The binder covers a surface of Endonuclease III where a helix bearing threonine, histidine, tyrosine and arginine side chains is flanked by loops rich in charged residues. It is a minibinder of 64 residues. All structures and binding effects described here are inferred by computation, not observed in experiments.

Target: MAKQLDYHTIREIFTRFEAAEAEPKGELDHVNAYTLVVAVALSAQATDVGVNKATKNLFPIADTPQKMLDLGEERLIEHIKTIGLYRNKAKNVMKLSRILVDDYGGEVPNSRAALESLPGVGRKTANVVLNMWWQYPAQAVDTHIYRFGNRSGVCPGKDVVAVERAIEDHIPTDFQQHAHHWMILHGRYTCKARKPLCGTCLIRDLCLFEDKNL

Starting binder: QTIIERLVEIFKEAKSVPEDLTENSIKQLWEFFVEDVEESGEPIEYNVEGFLEWYKENYGKYLQ

Here is the predicted structure of the unmutated complex.
Amino acid sequence: MAKQLDYHTIREIFTRFEAAEAEPKGELDHVNAYTLVVAVALSAQATDVGVNKATKNLFPIADTPQKMLDLGEERLIEHIKTIGLYRNKAKNVMKLSRILVDDYGGEVPNSRAALESLPGVGRKTANVVLNMWWQYPAQAVDTHIYRFGNRSGVCPGKDVVAVERAIEDHIPTDFQQHAHHWMILHGRYTCKARKPLCGTCLIRDLCLFEDKNL
Amino acid sequence: QTIIERLVEIFKEAKSVPEDLTENSIKQLWEFFVEDVEESGEPIEYNVEGFLEWYKENYGKYLQ
């Protein structure tokens, strides 16, 4: 694990992220809480681009749990069959839609426990939904955050739980709402797994990564 | 022996890694390895050697 950066340095990093983009946004297309849950569930082991392509024509006709149930599994599959694991994902979307109708009045619940009870919705998916739709400071550690956090010293940890704890404990609370998106976007487009773009990295001078690619 | 079981064994024998890495932690890291390779499009094989190369490149110096 990288050494943990001190609080002042972490604050400066997020101050720079905020100055560069005050309102970072996720890259998954959605129109409401329900389509967000579906989009994030479909994105497991898939790309946002691939999910957005599959949902482009789906969400206009099935943007509520009831509309998805009315559409049916076979028609859902025709929209998402370009995505890996699409048969299992379709079954999970139909099951979670039934649960939302039957147990939640057709509305997406705003608690982690309730979201995690939905088929195909794990802790990561639940945290993304809570953060993106309700602006809760929920942390959904993915490969981008894990890589950036460990390289930079912002939120080092041996696994997802340790990184989540480091985010909660060490990132200033006033940045917690957007930290997830700033780190994901930075990891995806700048601090890449292969040949990170350290030459253009706005926090290069503060980053502890020893093997910078300049 | 599965790839995950092999990786668990390797990590338990390495004195330079955190002793509290669990099988679940290694499974999560494997998922990140797959995600990184899929996004990069690099011809890295999904096996023990590929995972260890990825791990060393990204995290090896940070576990000492």
């Amino acid at each position: 694990m990288a050494k943990q950066l001190d609080y002042h340095t972490i604050r400066e990093i997020f101050t720079r992220f905020e100055a560069a983009e005050a309102e970072p946004k996720g890259e998954l297309d959605h129109v409401n809480a329900y389509t967000l849950v579906v989009a994030v569930a479909l994105s497991a082991q898939a790309t946002d681009v691939g999910v957005n392509k599959a949902t482009k024509n789906l969400f206009p006709i099935a943007d509520t749990p009831q509309k998805m149930l009315d559409l049916g599994e076979e028609r859902l599959i025709e929209h998402i069959k370009t995505i890996g694991l699409y048969r299992n994902k379709a079954k999970n979307v139909m099951k979670l839609s039934r649960i939302l109708v039957d147990d939640y009045g057709g509305e997406v619940p705003n608690s982690r426990a309730a979201l995690e009870s939905l088929p195909g919705v794990g802790r990561k998916t639940a945290n993304v939904v809570l953060n993106m739709w309700w602006q809760y400071p929920a942390q959904a550690v993915d490969t981008h955050i894990y890589r950036f956090g460990n390289r930079s010293g912002v939120c080092p940890g041996k696994d997802v739980v340790a990184v989540e704890r480091a985010i909660e404990d060490h990132i200033p609370t006033d940045f917690q709402q957007h930290a997830h998106h700033w780190m994901i976007l930075h990891g995806r487009y700048t601090c890449k797994a292969r040949k990170p773009l350290c030459g253009t990295c706005l926090i290069r001078d503060l980053c502890l990564f020893e093997d910078k690619n300049l | 022996q599965t790839i995950i079981e092999r990786l668990v064994e390797i990590f338990k024998e390495a004195k330079s890694v955190p002793e509290d890495l669990t099988e679940n932690s290694i499974k999560q890291l494997w998922e990140f390895f797959v995600e990184d390779v899929e996004e990069s499009g690099e011809p890295i094989e999904y096996n023990v050697e590929g995972f260890l190369e990825w791990y060393k490149e990204n995290y090896g110096k940070y576990l000492q």

At the start, F32 and D36 of the binder's second helix and Y59 of its third lie against the target stretch from D142 to N150, while a binder loop meets target K158. Each mutant is made from the best binder so far, the incumbent, and compared with it.

With Q28→W/D36→H, predicted binding comes out far weaker than for the starting binder. Both sites lie in the second helix, where Q28 rests on target V160 and D36 forms a hydrogen bond with target T143 and a salt bridge with R147. The mutant cannot be placed reliably on the target. Losing the carboxylate is a plausible cause, but the bulky tryptophan may also contribute.

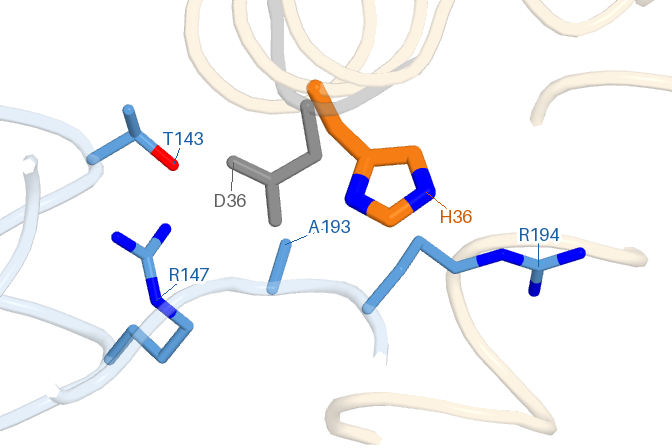
D36→H, with the old side chain gray, the new one orange, and target T143, R147, A193 and R194 blue. Here and below, any dashes link polar atoms that lie close in one sampled model; the text goes by what most predictions agree on, which may be fewer bonds.

When F32→E/E35→A is introduced, the modelled complex is much weaker. In the second helix, F32 nestles among target D142, T143, Y146 and V160, while E35 only grazes target K124 and T143. No dependable binding geometry remains, perhaps because a carboxylate beside target D142 is a poor replacement for a nonpolar ring, though the substitutions are not tested separately.

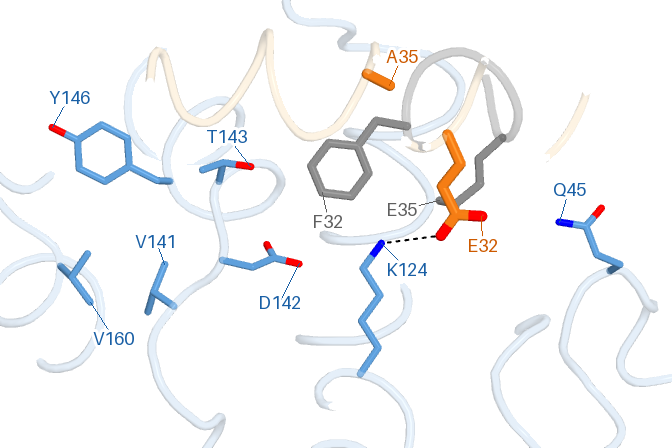
F32→E/E35→A, with target K124, D142, T143, Y146 and V160 among the residues drawn.

In terms of predicted binding, P18→W/S25→Q makes the binder superior to the incumbent, and both substitutions are kept. In the second helix, Q25 preserves serine's hydrogen bond to target D159 and adds packing against it. Loop position 18 has no lasting contact before or after, but nearby the salt bridge to target K158 passes from binder D20 to E19, which also meets target M1. Either glutamine's longer reach or a loop freed of proline could explain the gain.

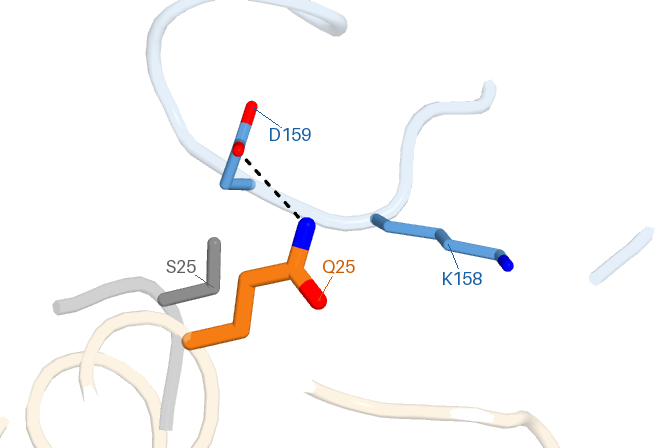
S25→Q beside target K158 and D159.

With E19→D/E57→D, computed binding is about equal to that of the incumbent, which stays. Shortened loop residue 19 still touches target K158 but loses that salt bridge and its contacts with target M1. In the third helix, D57 retains the salt bridge to target R194 and adds a backbone hydrogen bond to R151. Loss and gain may cancel.

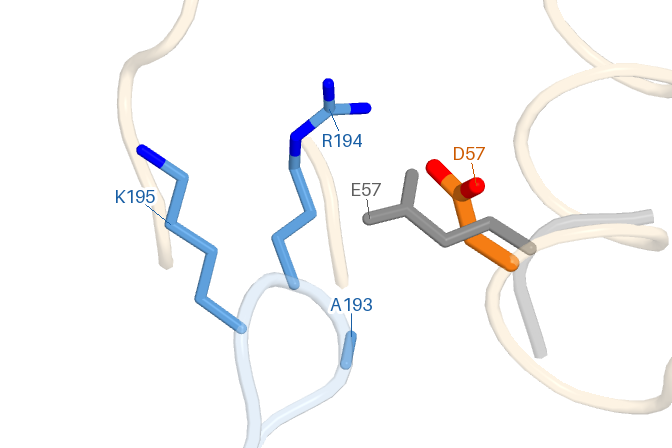
E57→D with target A193, R194 and K195.

When V34→I is introduced, the complex is predicted to be about as tight as before, and valine is retained. The extra methyl group turns a glancing contact between the second helix and target Q45 into real packing, apparently to little benefit.

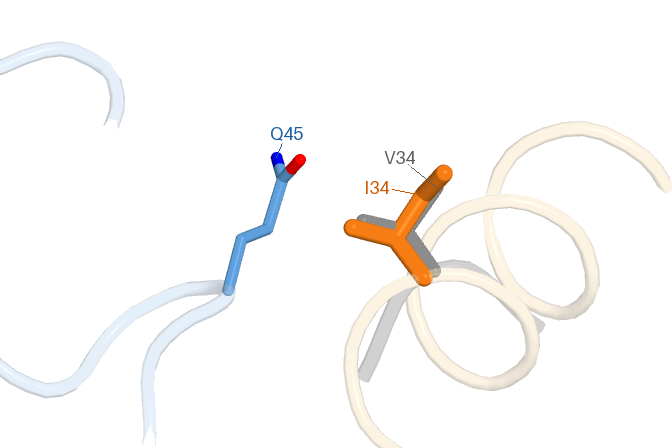
V34→I next to target Q45.

As a modelled partner for the target, E35→N/K61→R is on par with the incumbent and is not adopted. Binder E35, which by now forms a salt bridge with target K124 and leans on T143, becomes a neutral amide that only brushes target Q45 and T143. Loop residue 61 stays peripheral. Elsewhere, binder W18 gains contacts with target G157 and K158 as binder E19 loses its salt bridge, so the changes may offset one another.

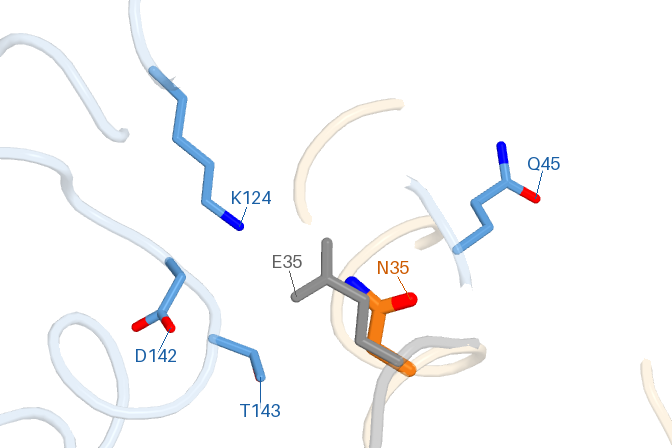
E35→N with target Q45, K124, D142 and T143.

With E38→D/Y59→Q, binding is expected to be far weaker than for the incumbent. E38, in the second helix, hardly reaches target Q45 and T47, whereas Y59 in the third lies against target Y146, R147 and N150. The mutant has no well-defined placement. Removal of the aromatic ring is the likelier cause, since glutamine offers much less flat surface to tyrosine and arginine neighbours.

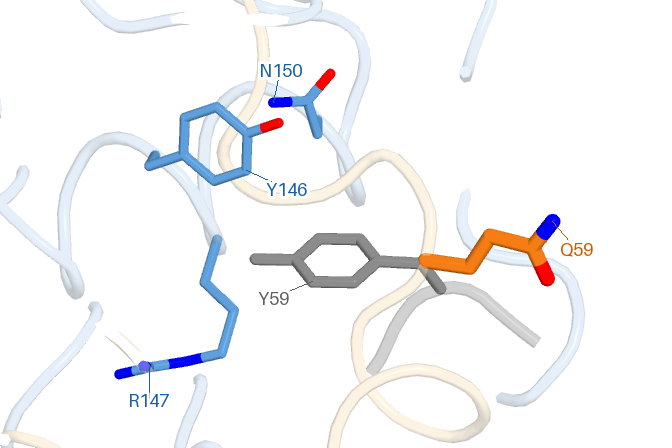
Y59→Q, laid onto the earlier design's pose, with target Y146, R147 and N150.

When L21→Y/N58→T is introduced, the predicted complex is tighter, and this mutant becomes the incumbent. Loop residue 21 rests on target K158 as before. In the third helix, T58 keeps contact with target A193, hydrogen-bonds to R151 through the backbone, and adds packing against R147. Binder W18 replaces E19 at target M1, while the E19 salt bridge and the contact of Y59 with target N150 lapse. Threonine's branched shape or tyrosine's broader face may supply the advantage.

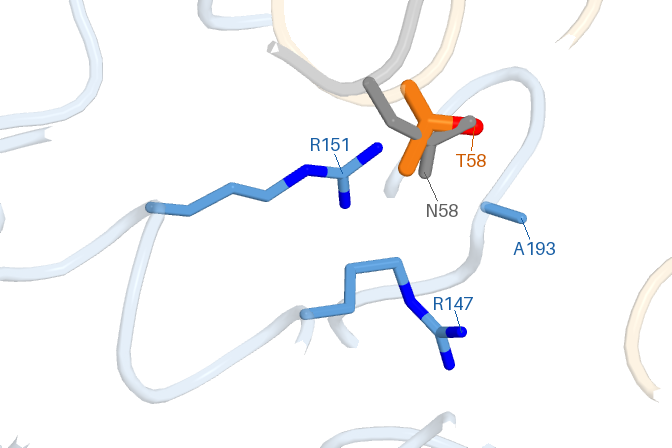
N58→T with target R147, R151 and A193.

In terms of computed binding, E38→F/T58→F leaves the binder inferior to the incumbent. F38 settles against target Q45 and A46, and F58 trades target A193 for Y146. Meanwhile binder Y59 loses its hold on Y146, and binder V34 and E39 lose contact with target Q45 and T47, respectively. Despite some gains elsewhere, the new rings seem to displace useful packing.

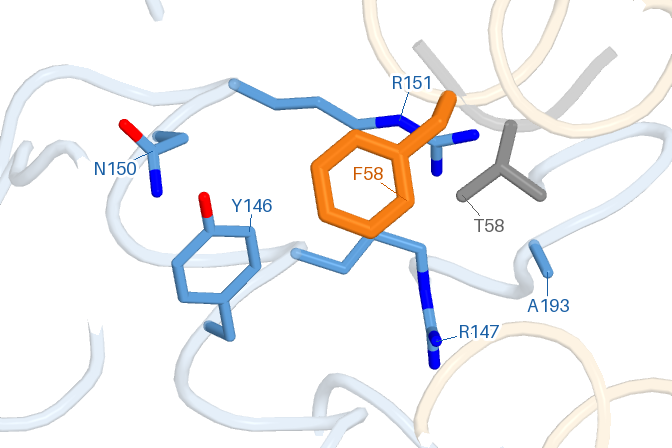
T58→F with target Y146, R147, N150, R151 and A193.

With W18→E/F32→E, predicted binding falls far below that of the incumbent. The substitutions remove a loop tryptophan that touches target M1 and the ring seated among target D142, T143, Y146 and V160, and no trustworthy arrangement emerges. Both mutants carrying F32→E fare this way, which implicates position 32 without isolating it.

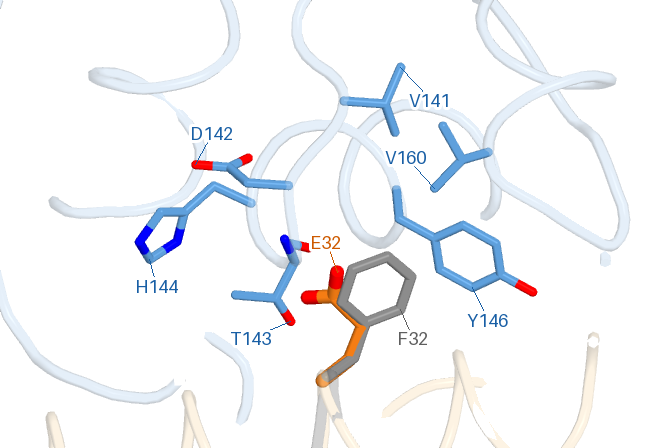
F32→E, laid onto the earlier design's pose, with target residues including D142, T143, Y146 and V160.

When E31→M/E39→F is introduced into the second helix, modelled affinity is essentially no different, and the incumbent stands. Position 31 gives up only a faint contact with target Q45. E39 had touched target T47, hydrogen-bonded to H144 and paired with R188; phenylalanine instead packs against the latter two. Nonpolar contact may compensate for the polar bonds here.

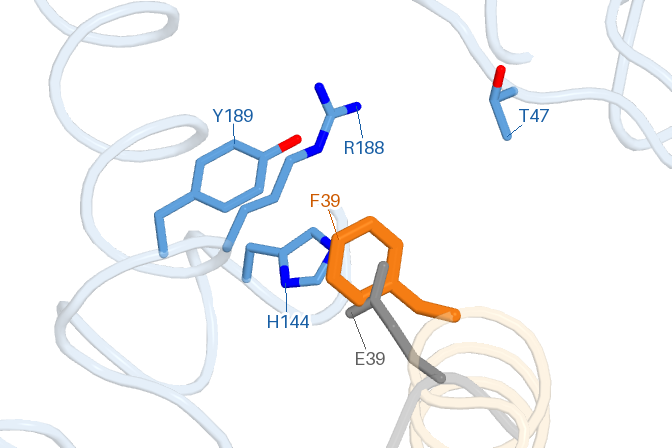
E39→F with target T47, H144, R188 and Y189.

For binding the target, D36→H/E39→L is predicted to be greatly inferior to the incumbent. The second helix loses the carboxylates that pair with target R147 and R188 and hydrogen-bond to T143 and H144, and the binder's position becomes uncertain. Because position 39 has tolerated phenylalanine and D36→H has already accompanied a large loss, suspicion falls mainly on the histidine.

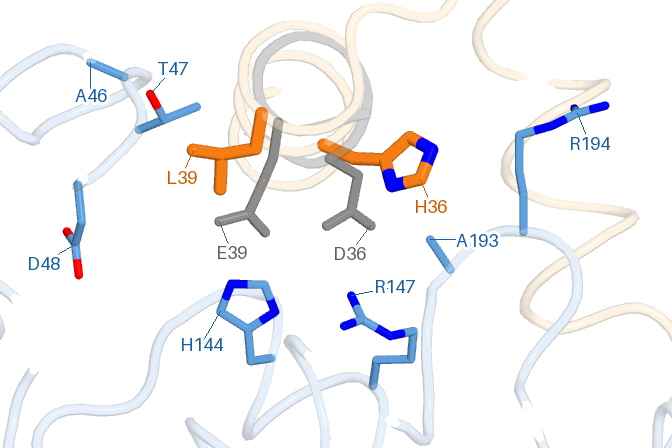
D36→H/E39→L, laid onto the earlier design's pose, with target residues including T47, H144, R147, A193 and R194.

With W18→V/Y59→E, computed binding comes out far weaker than for the incumbent. Before the change, binder W18 touches target M1 and binder Y59 lies on target Y146 and R147; afterwards no reliable complex is found. Although glutamate could in principle pair with arginine, this result and that of the Y59→Q mutant suggest that the site prefers a ring.

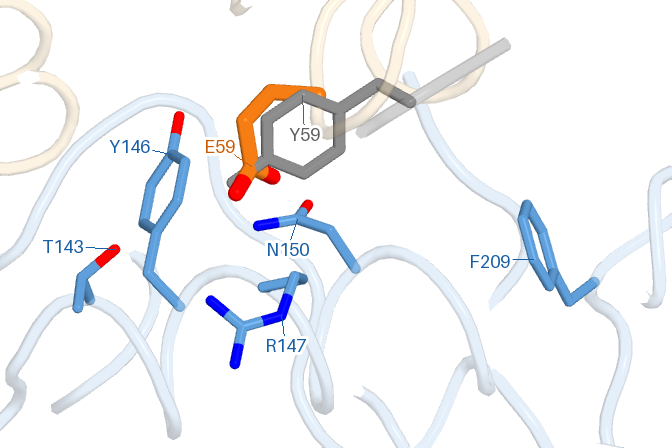
Y59→E with target T143, Y146, R147, N150 and F209.

When D20→N/E35→N is introduced, the predicted complex is much weaker. The binder sits differently, and neither asparagine holds a steady contact. Gone are the backbone hydrogen bond from loop residue D20 to target K158, and the E35 salt bridge to target K124 and hydrogen bond to the T143 backbone. E35→N was tolerated in an earlier background, so the cause may be D20→N, the loss of two negative charges together, or a greater reliance on E35 in this incumbent.

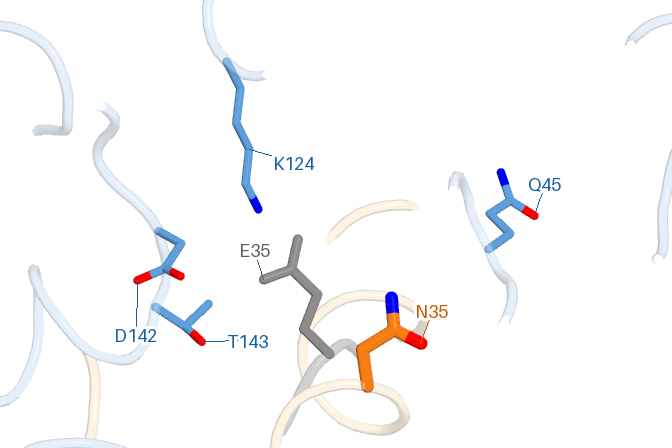
E35→N beside target Q45, K124, D142 and T143.

In terms of expected binding, L63→F makes the binder superior to the incumbent, and it is kept. Neither side chain at this loop position touches the target consistently, and binder W18 loses its contact with target M1. The contacts do not explain the gain.

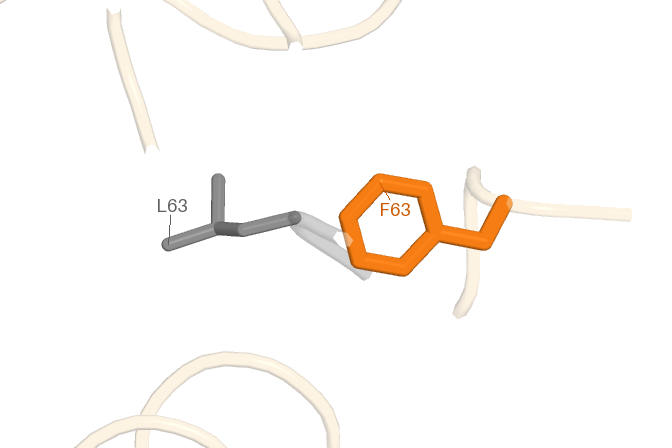
L63→F, with the old binder laid onto the new pose and no target residue near enough to draw.

The best design overall carries P18→W/L21→Y/S25→Q/N58→T/L63→F and is predicted to bind far better than the starting binder, through a confidently modelled interface.

Final binder: QTIIERLVEIFKEAKSVWEDYTENQIKQLWEFFVEDVEESGEPIEYNVEGFLEWYKETYGKYFQ

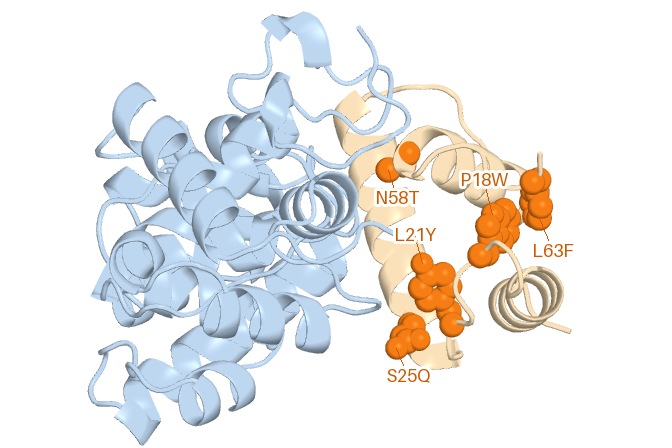
The whole final complex, with the target pale blue, the binder pale orange, and side chains that differ from the start as orange spheres.

For this target, the predictions favor two aromatic anchors set among acidic side chains. Binder F32 sits against target D142, T143, Y146 and V160, binder Y59 against target Y146 and R147, and binder D36 supplies a carboxylate to target T143 and R147. Their importance is inferred from paired substitutions, but every mutant altering one of them suffers a large predicted loss. Around them, binder E35 pairs with target K124, and binder E42 and E57 with target R194.

At the margins, the predictions favor binder Q25 together with W18, compact T58 together with Y21, and F63 for reasons unknown. Position 39 appears to accept either glutamate or phenylalanine, and position 34 valine or isoleucine. They argue against polar or acidic replacements for the two anchoring rings, histidine at 36, phenylalanines at both 38 and 58, and neutralizing D20 and E35 together.